User: The target is a CdiI immunity protein domain-containing protein from Pseudomonas.

Target sequence: MSDVWRLLSSTSFFEKLCASESDWDSVLDGREDEGFDQLWTSHHAALLATPLTPEMTEGITRLREHAFKEVFSISRNADLAGYVSDDVGLIAHHMAVEAPASWVNGLLESYVRGEFPHEPFIR

Starting minibinder: MRYRVLRAELQLSLIYHIIKNGVDEEFAEVLVEMIEVFRRNPEVREVYSKYSEELDYFLEKYRR

Predicted complex (target, then binder):
Amino acid sequence: MSDVWRLLSSTSFFEKLCASESDWDSVLDGREDEGFDQLWTSHHAALLATPLTPEMTEGITRLREHAFKEVFSISRNADLAGYVSDDVGLIAHHMAVEAPASWVNGLLESYVRGEFPHEPFIR
Amino acid sequence: MRYRVLRAELQLSLIYHIIKNGVDEEFAEVLVEMIEVFRRNPEVREVYSKYSEELDYFLEKYRR
Repeated sequence: MSDVWRLLSSTSFFEKLCASESDWDSVLDGREDEGFDQLWTSHHAALLATPLTPEMTEGITRLREHAFKEVFSISRNADLAGYVSDDVGLIAHHMAVEAPASWVNGLLESYVRGEFPHEPFIR
Repeated sequence: MRYRVLRAELQLSLIYHIIKNGVDEEFAEVLVEMIEVFRRNPEVREVYSKYSEELDYFLEKYRR
């Protein structure tokens, strides 16, 4: 958990991801897929059953702020920065409550590879 | 909850947090643009209203 937190808070972590695509409009259209949306929202809803401490909430919010600012600074794409910050929040919540392995772990592995997740079947 | 409404809630709460902690000048313009998109969208009016006092104050400050 701490190693993932350190990776997501690093200043260079998002550089590979932001360089991975030249046309973000078509990639971000993939996030509108109903299957992806259902997976994202259902896993978010499941995590709400496990409340966060104020310390965890503050830490996750700072991590989301870091991700938003880094991605926008590199890509100049506010939509991408918004999606990435949302994903970071979901991943961080999942890790903070030590949730069982799930689709959210696949989301994290996509980011670790420097790839923006936009397809519902993530390995 | 519809995913569009959920994203608005997540992103408006993040913007609120950034504003409360002090915004770097380089991000002020993009935050204004994002707030305006949500402010104009009737689908997310209830979500926006949760933060409207701070968000509207920020818009007023940076429209000069």

Reply: All structures and outcomes here are computed predictions, not measurements.

User: In the binder's first helix, Arg7 hydrogen-bonds to target Tyr83 and Leu10 rests on target Trp40 and Asp86; in its second, Leu31 grazes target Phe68. Do the replacements Arg7Tyr, Leu10Glu and Leu31Val improve recognition?

Reply: No, predicted recognition worsens greatly. The pose shifts, with Tyr7 reaching target Asp37 and Trp40, Glu10 turning to target His44 and Arg64, and Val31 losing contact. Removing leucine's nonpolar cover from the tryptophan may contribute.

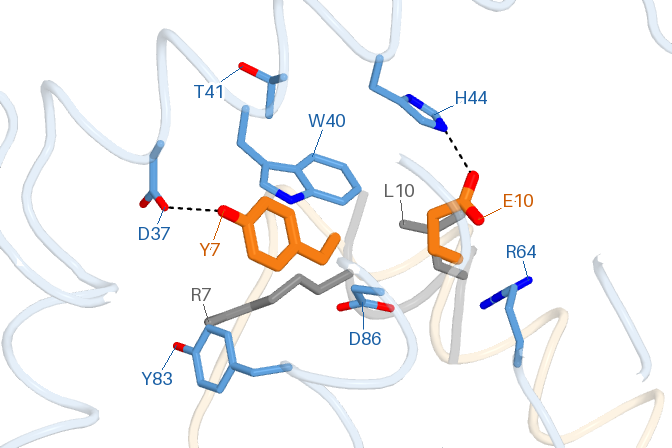
Leu10Glu and Arg7Tyr near target Trp40, Arg64 and Tyr83, with old side chains gray, new ones orange and target residues blue. The close-ups each come from a single predicted structure, whose polar contacts are dashed; a bond that most other predictions lack is treated as absent in the text.

User: Gln11 hydrogen-bonds to target Asp86, and Leu14 lies against target Arg64, Glu65 and Phe68. Gln11Ser with Leu14Val: keep or toss?

Reply: Toss; predicted binding worsens. Ser11 loses the hydrogen bond, while Val14 keeps the same neighbors. The shorter side chains probably fill the site less well.

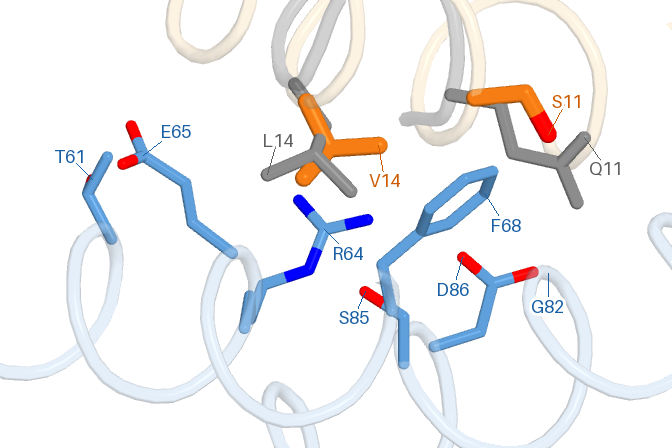
Leu14Val and Gln11Ser near target Arg64, Phe68 and Asp86.

User: Tyr3 touches target Asp37, Trp40 and Thr41; Gln11 meets target Gly82 and Asp86; His17 contacts target Thr61 and Glu65. How do Tyr3Arg, Gln11Arg and His17Pro alter the interaction?

Reply: They leave its predicted strength about unaltered. Arg3 and Arg11 form salt bridges with target Asp37 and Asp86, respectively, perhaps offsetting lost contacts with target Trp40 and Glu65.

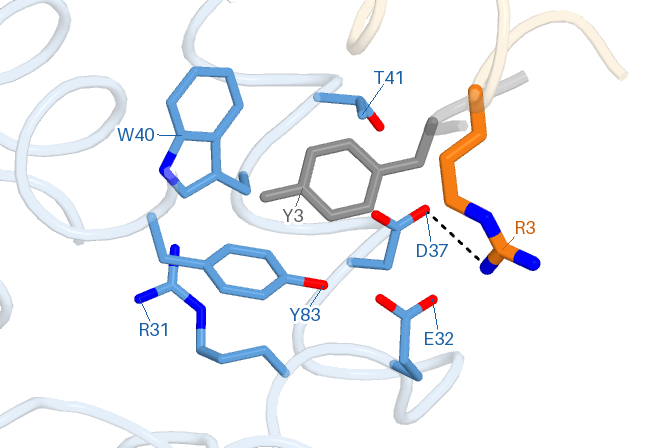
Tyr3Arg near target Asp37, Trp40 and Thr41.

User: Arg7 and Gln11 hydrogen-bond to target Tyr83 and Asp86, respectively. How does binding shift, if at all, with Arg7Met and Gln11Asp?

Reply: It hardly shifts in the prediction. Met7 settles against target Trp40 and Asp86, which may compensate for placing Asp11 near that aspartate's like charge.

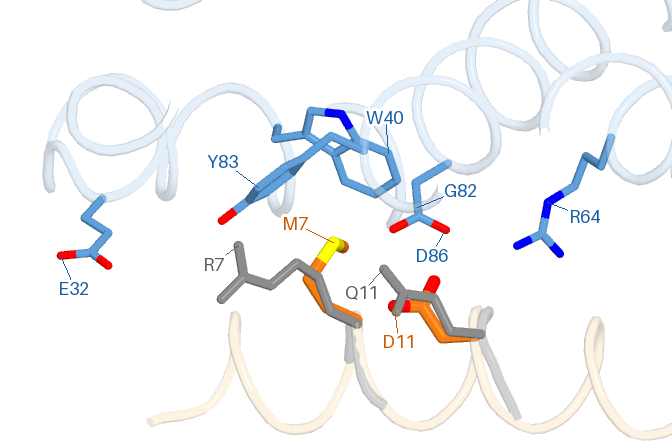
Gln11Asp and Arg7Met near target Trp40, Tyr83 and Asp86.

User: Leu14 sits among target Arg64, Glu65 and Phe68, and Glu26 brushes target Ser73. How should Leu14His with Glu26Thr rank against the reference, still the starting design?

Reply: Far below it in predicted binding. His14 keeps those neighbors and adds hydrogen bonds to the target backbone, while Thr26 loses contact. This site may prefer nonpolar leucine to a polar ring.

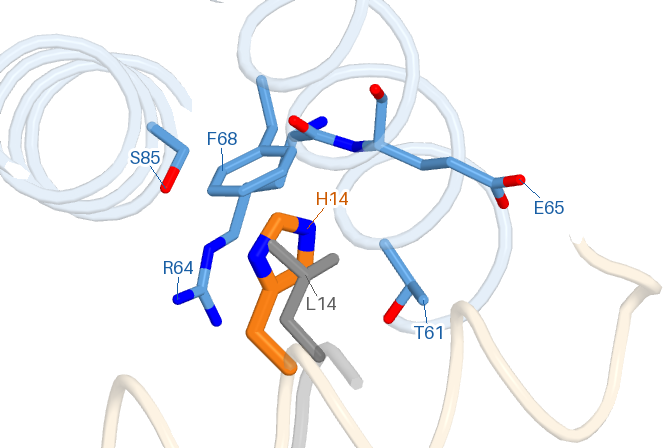
Leu14His near target Arg64, Glu65 and Phe68.

User: Val30, in the second helix, leans on target Phe72. Before I put Val30Ala on the order sheet, does it hurt binding?

Reply: No, it is predicted to help, and this variant becomes the reference. Ala30 touches both target Phe68 and Phe72, and binder Tyr3 gains a hydrogen bond to target Asp86. A lone methyl group plausibly lets the helix sit closer to the two rings.

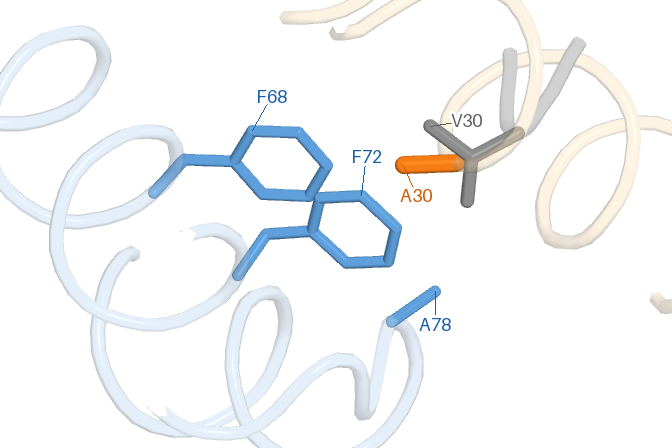
Val30Ala near target Phe68, Phe72 and Ala78.

User: Ile18 touches target Glu65, and Phe27 covers target Lys69 and Phe72. Do Ile18Met and Phe27Tyr improve recognition?

Reply: Yes, predicted recognition improves, and both join the reference. Met18 spans target Glu65, Phe68 and Lys69, while Tyr27 keeps the old ring's contacts. Methionine's longer, flexible chain may help, though neither replacement is tested alone.

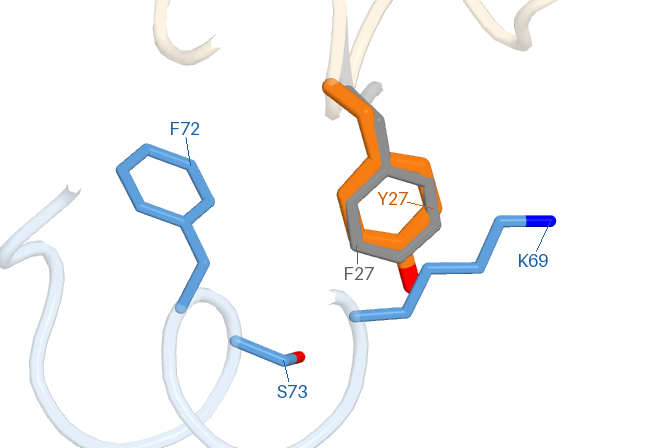
Phe27Tyr near target Lys69, Phe72 and Ser73.

User: Ile15, in the first helix, makes no lasting target contact. Ile15Leu: keep or toss?

Reply: Either; predicted binding is essentially unaffected, and the reference stays. Leu15 reaches target Phe68, but binder Tyr27 leaves target Phe72, possibly an even trade.

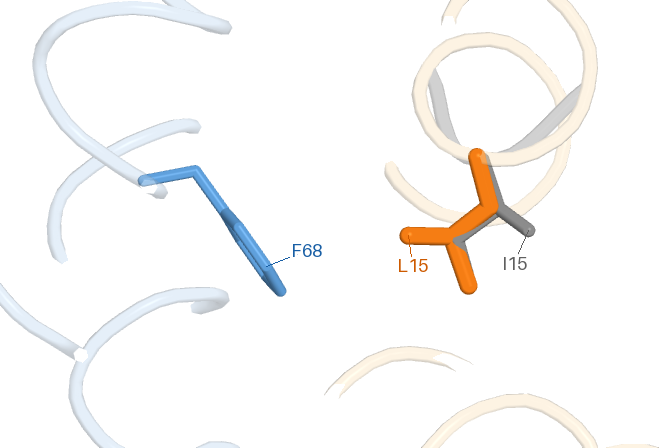
Ile15Leu near target Phe68.

User: Val37, in the second helix, also lacks a regular partner. State how Val37Lys alters the interaction.

Reply: The predicted interaction is diminished. Lys37 forms a salt bridge with target Asp79, but binder Arg2 and Leu14 lose packing against target Asp37 and Phe68, respectively. The new charge pair apparently fails to repay those losses.

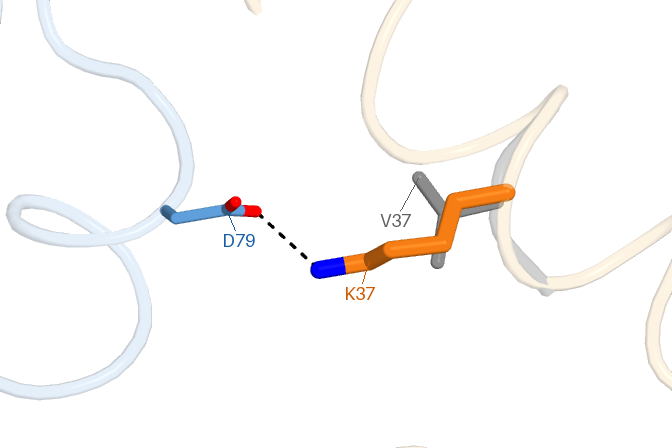
Val37Lys near target Asp79.

User: Tyr3 contacts target Asp37, Trp40, Tyr83 and Asp86; Leu6 lines target Trp40, Thr41 and His44; Ala30 meets target Phe68 and Phe72. How does binding shift, if at all, with Tyr3Gln, Leu6Trp and Ala30Trp?

Reply: Predicted binding shifts sharply downward. Gln3 only grazes target Asp79, Trp6 trades target His44 for Asp37, and Trp30 trades target Phe72 for Ala78. Losing the tyrosine and adding two bulky rings may both disturb the fit.

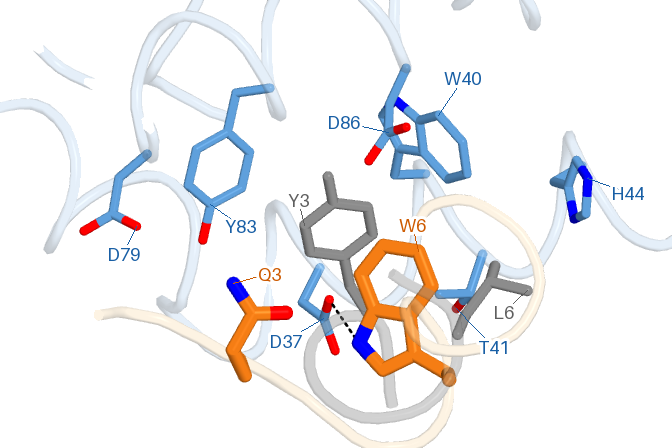
Leu6Trp and Tyr3Gln near target Asp37, Trp40 and Tyr83.

User: Arg2, in the opening loop, pairs with target Asp37 and hydrogen-bonds to the backbone of target Glu32. How should Arg2His rank?

Reply: Below the reference in predicted binding. His2 retains only a hydrogen bond to target Asp37. Shorter and mostly uncharged, histidine probably cannot hold both partners.

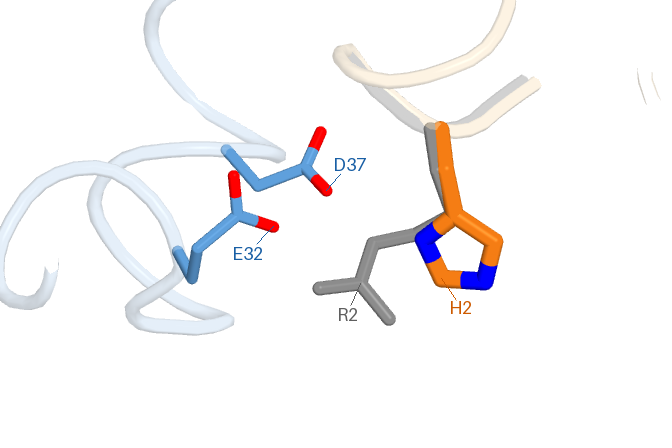
Arg2His near target Glu32 and Asp37.

User: Arg2 pairs with target Asp37, while Tyr3 and Leu6 rest on target Trp40. Before I order Arg2Tyr, Tyr3Leu and Leu6Gln together, do they hurt?

Reply: Yes, predicted binding suffers badly. Tyr2 has no stable partner, Leu3 touches only target Thr41, and Gln6 hydrogen-bonds to target His44. The likely cost is losing the salt bridge and tryptophan packing together.

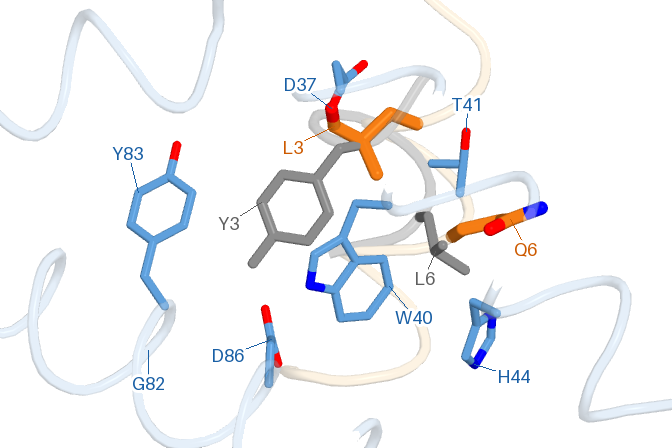
Tyr3Leu and Leu6Gln near target Trp40, Thr41 and His44.

User: Arg2 and Leu6 hold those same contacts, and binder Asn41 sits in a loop off the interface. Do Arg2Thr, Leu6Ala and Asn41Asp improve recognition?

Reply: No, predicted recognition is much worse. Thr2 merely brushes target Asp37 and Thr41, Ala6 scarcely reaches target Trp40 and His44, and binder Asp41 stays unengaged. Both interface replacements seem too short.

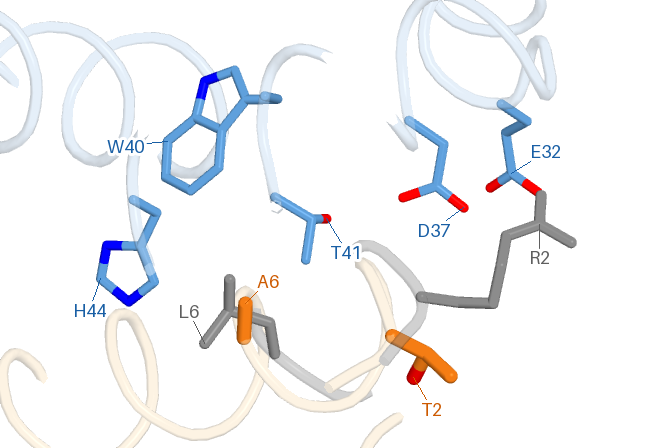
Arg2Thr and Leu6Ala near target Asp37, Trp40 and His44.

User: Gln11 hydrogen-bonds to target Gly82 and Asp86, and Met18 spans target Glu65, Phe68 and Lys69. Gln11Val with Met18Tyr: keep or toss?

Reply: Toss; predicted binding falls steeply. Val11 loses both hydrogen bonds, Tyr18 touches only target Glu65, and binder Arg2 loses its salt bridge. These losses probably add up.

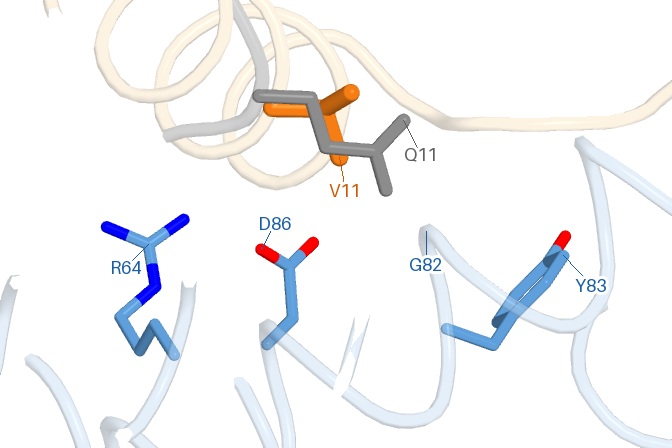
Gln11Val near target Gly82 and Asp86.

User: Arg2 links target Glu32 and Asp37. State how Arg2Ser alters the interaction.

Reply: The predicted interaction weakens. Ser2 only skims target Asp37 and Thr41. As with histidine, this suggests that arginine's reach and charge suit this acidic patch.

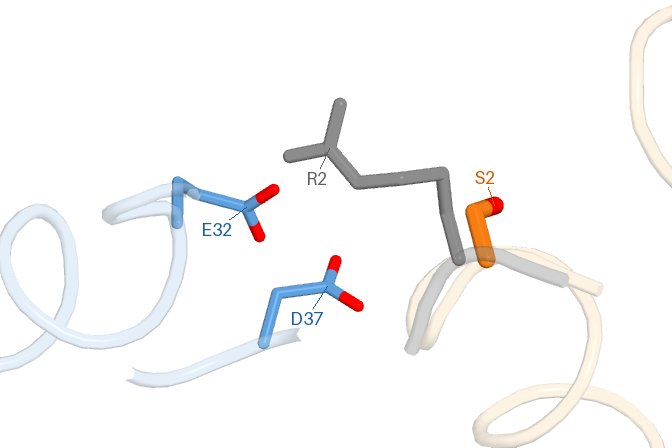
Arg2Ser near target Glu32 and Asp37.

User: Tyr27 covers target Lys69 and Phe72, and Met34 lies against target Phe68 and Ala78. How does binding shift, if at all, with Tyr27Glu and Met34Val?

Reply: It shifts far downward in the prediction. Glu27 forms a salt bridge with target Lys69 but leaves target Phe72. Val34 keeps its neighbors, and binder Arg2 loses its salt bridge. Reduced nonpolar cover over the phenylalanines may contribute.

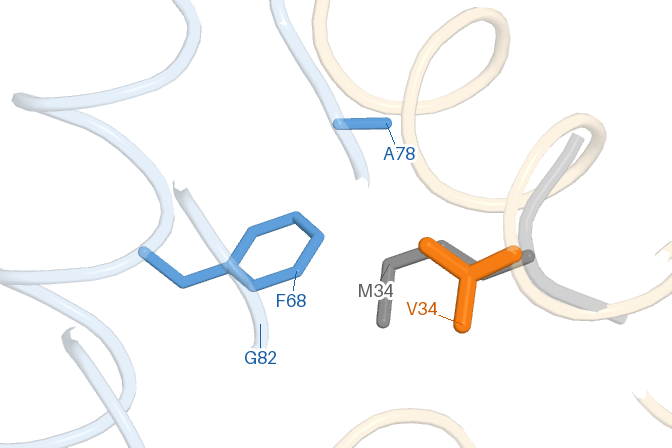
Met34Val near target Phe68, Ala78 and Gly82.

User: Met1 grazes target Asp37 and Thr41, while Tyr3 and Leu10 both contact target Trp40 and Asp86. How should a variant with Met1Leu, Tyr3Ser and Leu10Glu rank?

Reply: Far below the reference in predicted binding. Leu1 loses contact, Ser3 hydrogen-bonds to target Asp37, and Glu10 again engages target His44 and Arg64. Binder positions 3, 6 and 10 all leave target Trp40, a loss that polar contacts apparently cannot offset.

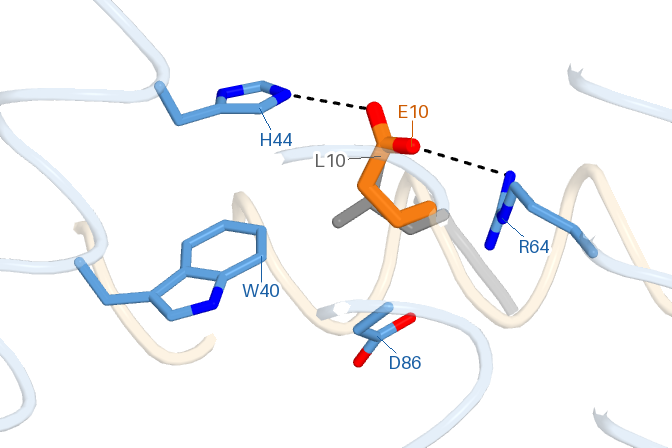
Leu10Glu near target Trp40, His44 and Arg64.

User: Asn21 brushes target Glu65, Leu31 touches target Phe68, and Met34 meets target Phe68 and Ala78. Before I order Asn21Lys, Leu31Val and Met34Ile together, do they hurt?

Reply: No, predicted binding improves, and all three join the reference. Lys21 forms a salt bridge with target Glu65, Val31 loses contact, and Ile34 keeps methionine's partners. Binder Ile15 now reaches target Phe68. The charge pair and repacking may both help, but their effects cannot be separated.

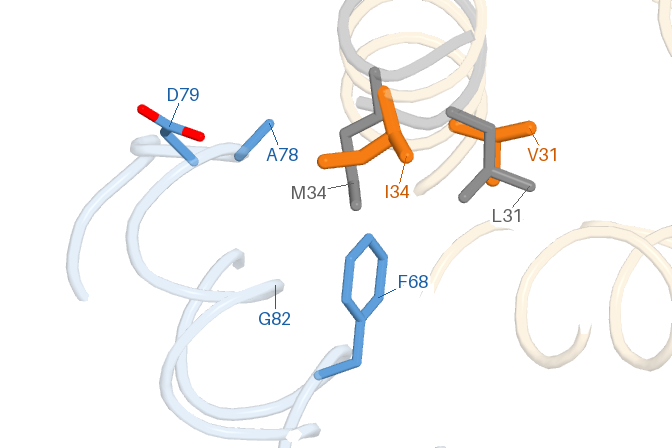
Met34Ile and Leu31Val near target Phe68 and Ala78.

User: Which design is best overall, and what does this target want?

Reply: That last variant, predicted to bind far better than the start, carries Ile18Met, Asn21Lys, Phe27Tyr, Val30Ala, Leu31Val and Met34Ile.

Final sequence: MRYRVLRAELQLSLIYHMIKKGVDEEYAEAVVEIIEVFRRNPEVREVYSKYSEELDYFLEKYRR

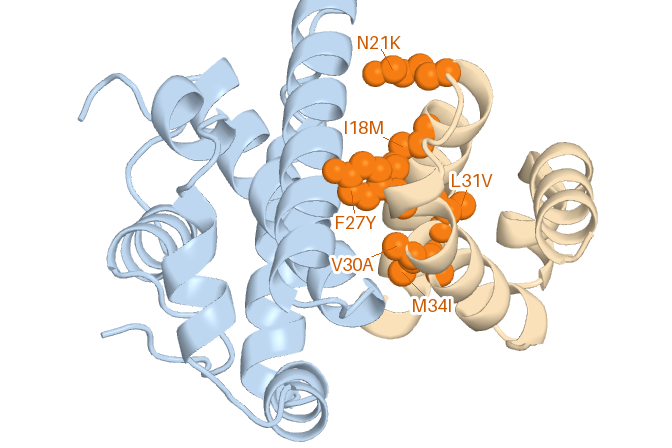
The final complex, with the target pale blue, the binder pale orange and side chains that differ from the start as orange spheres.

The predictions favor a long, positive side chain at binder position 2, facing target Asp37, and tyrosine at 3 with leucines at 6 and 10 around target Trp40. Further along, they favor a hydrogen-bonding glutamine at 11, though some combinations tolerate other long or charged side chains, and leucine at 14. The best design also places methionine at 18 and lysine at 21 by target Glu65.

On the second helix, they favor small alanine at 30 against target Phe68 and Phe72, flanked by an aromatic ring at 27 and a nonpolar side chain at 34.

They disfavor shortening Arg2, placing lysine at 37, and generally trading nonpolar packing for polar contacts, even salt bridges. The preferences at 2, 30 and 37 rest on single replacements; the others are inferred from combinations.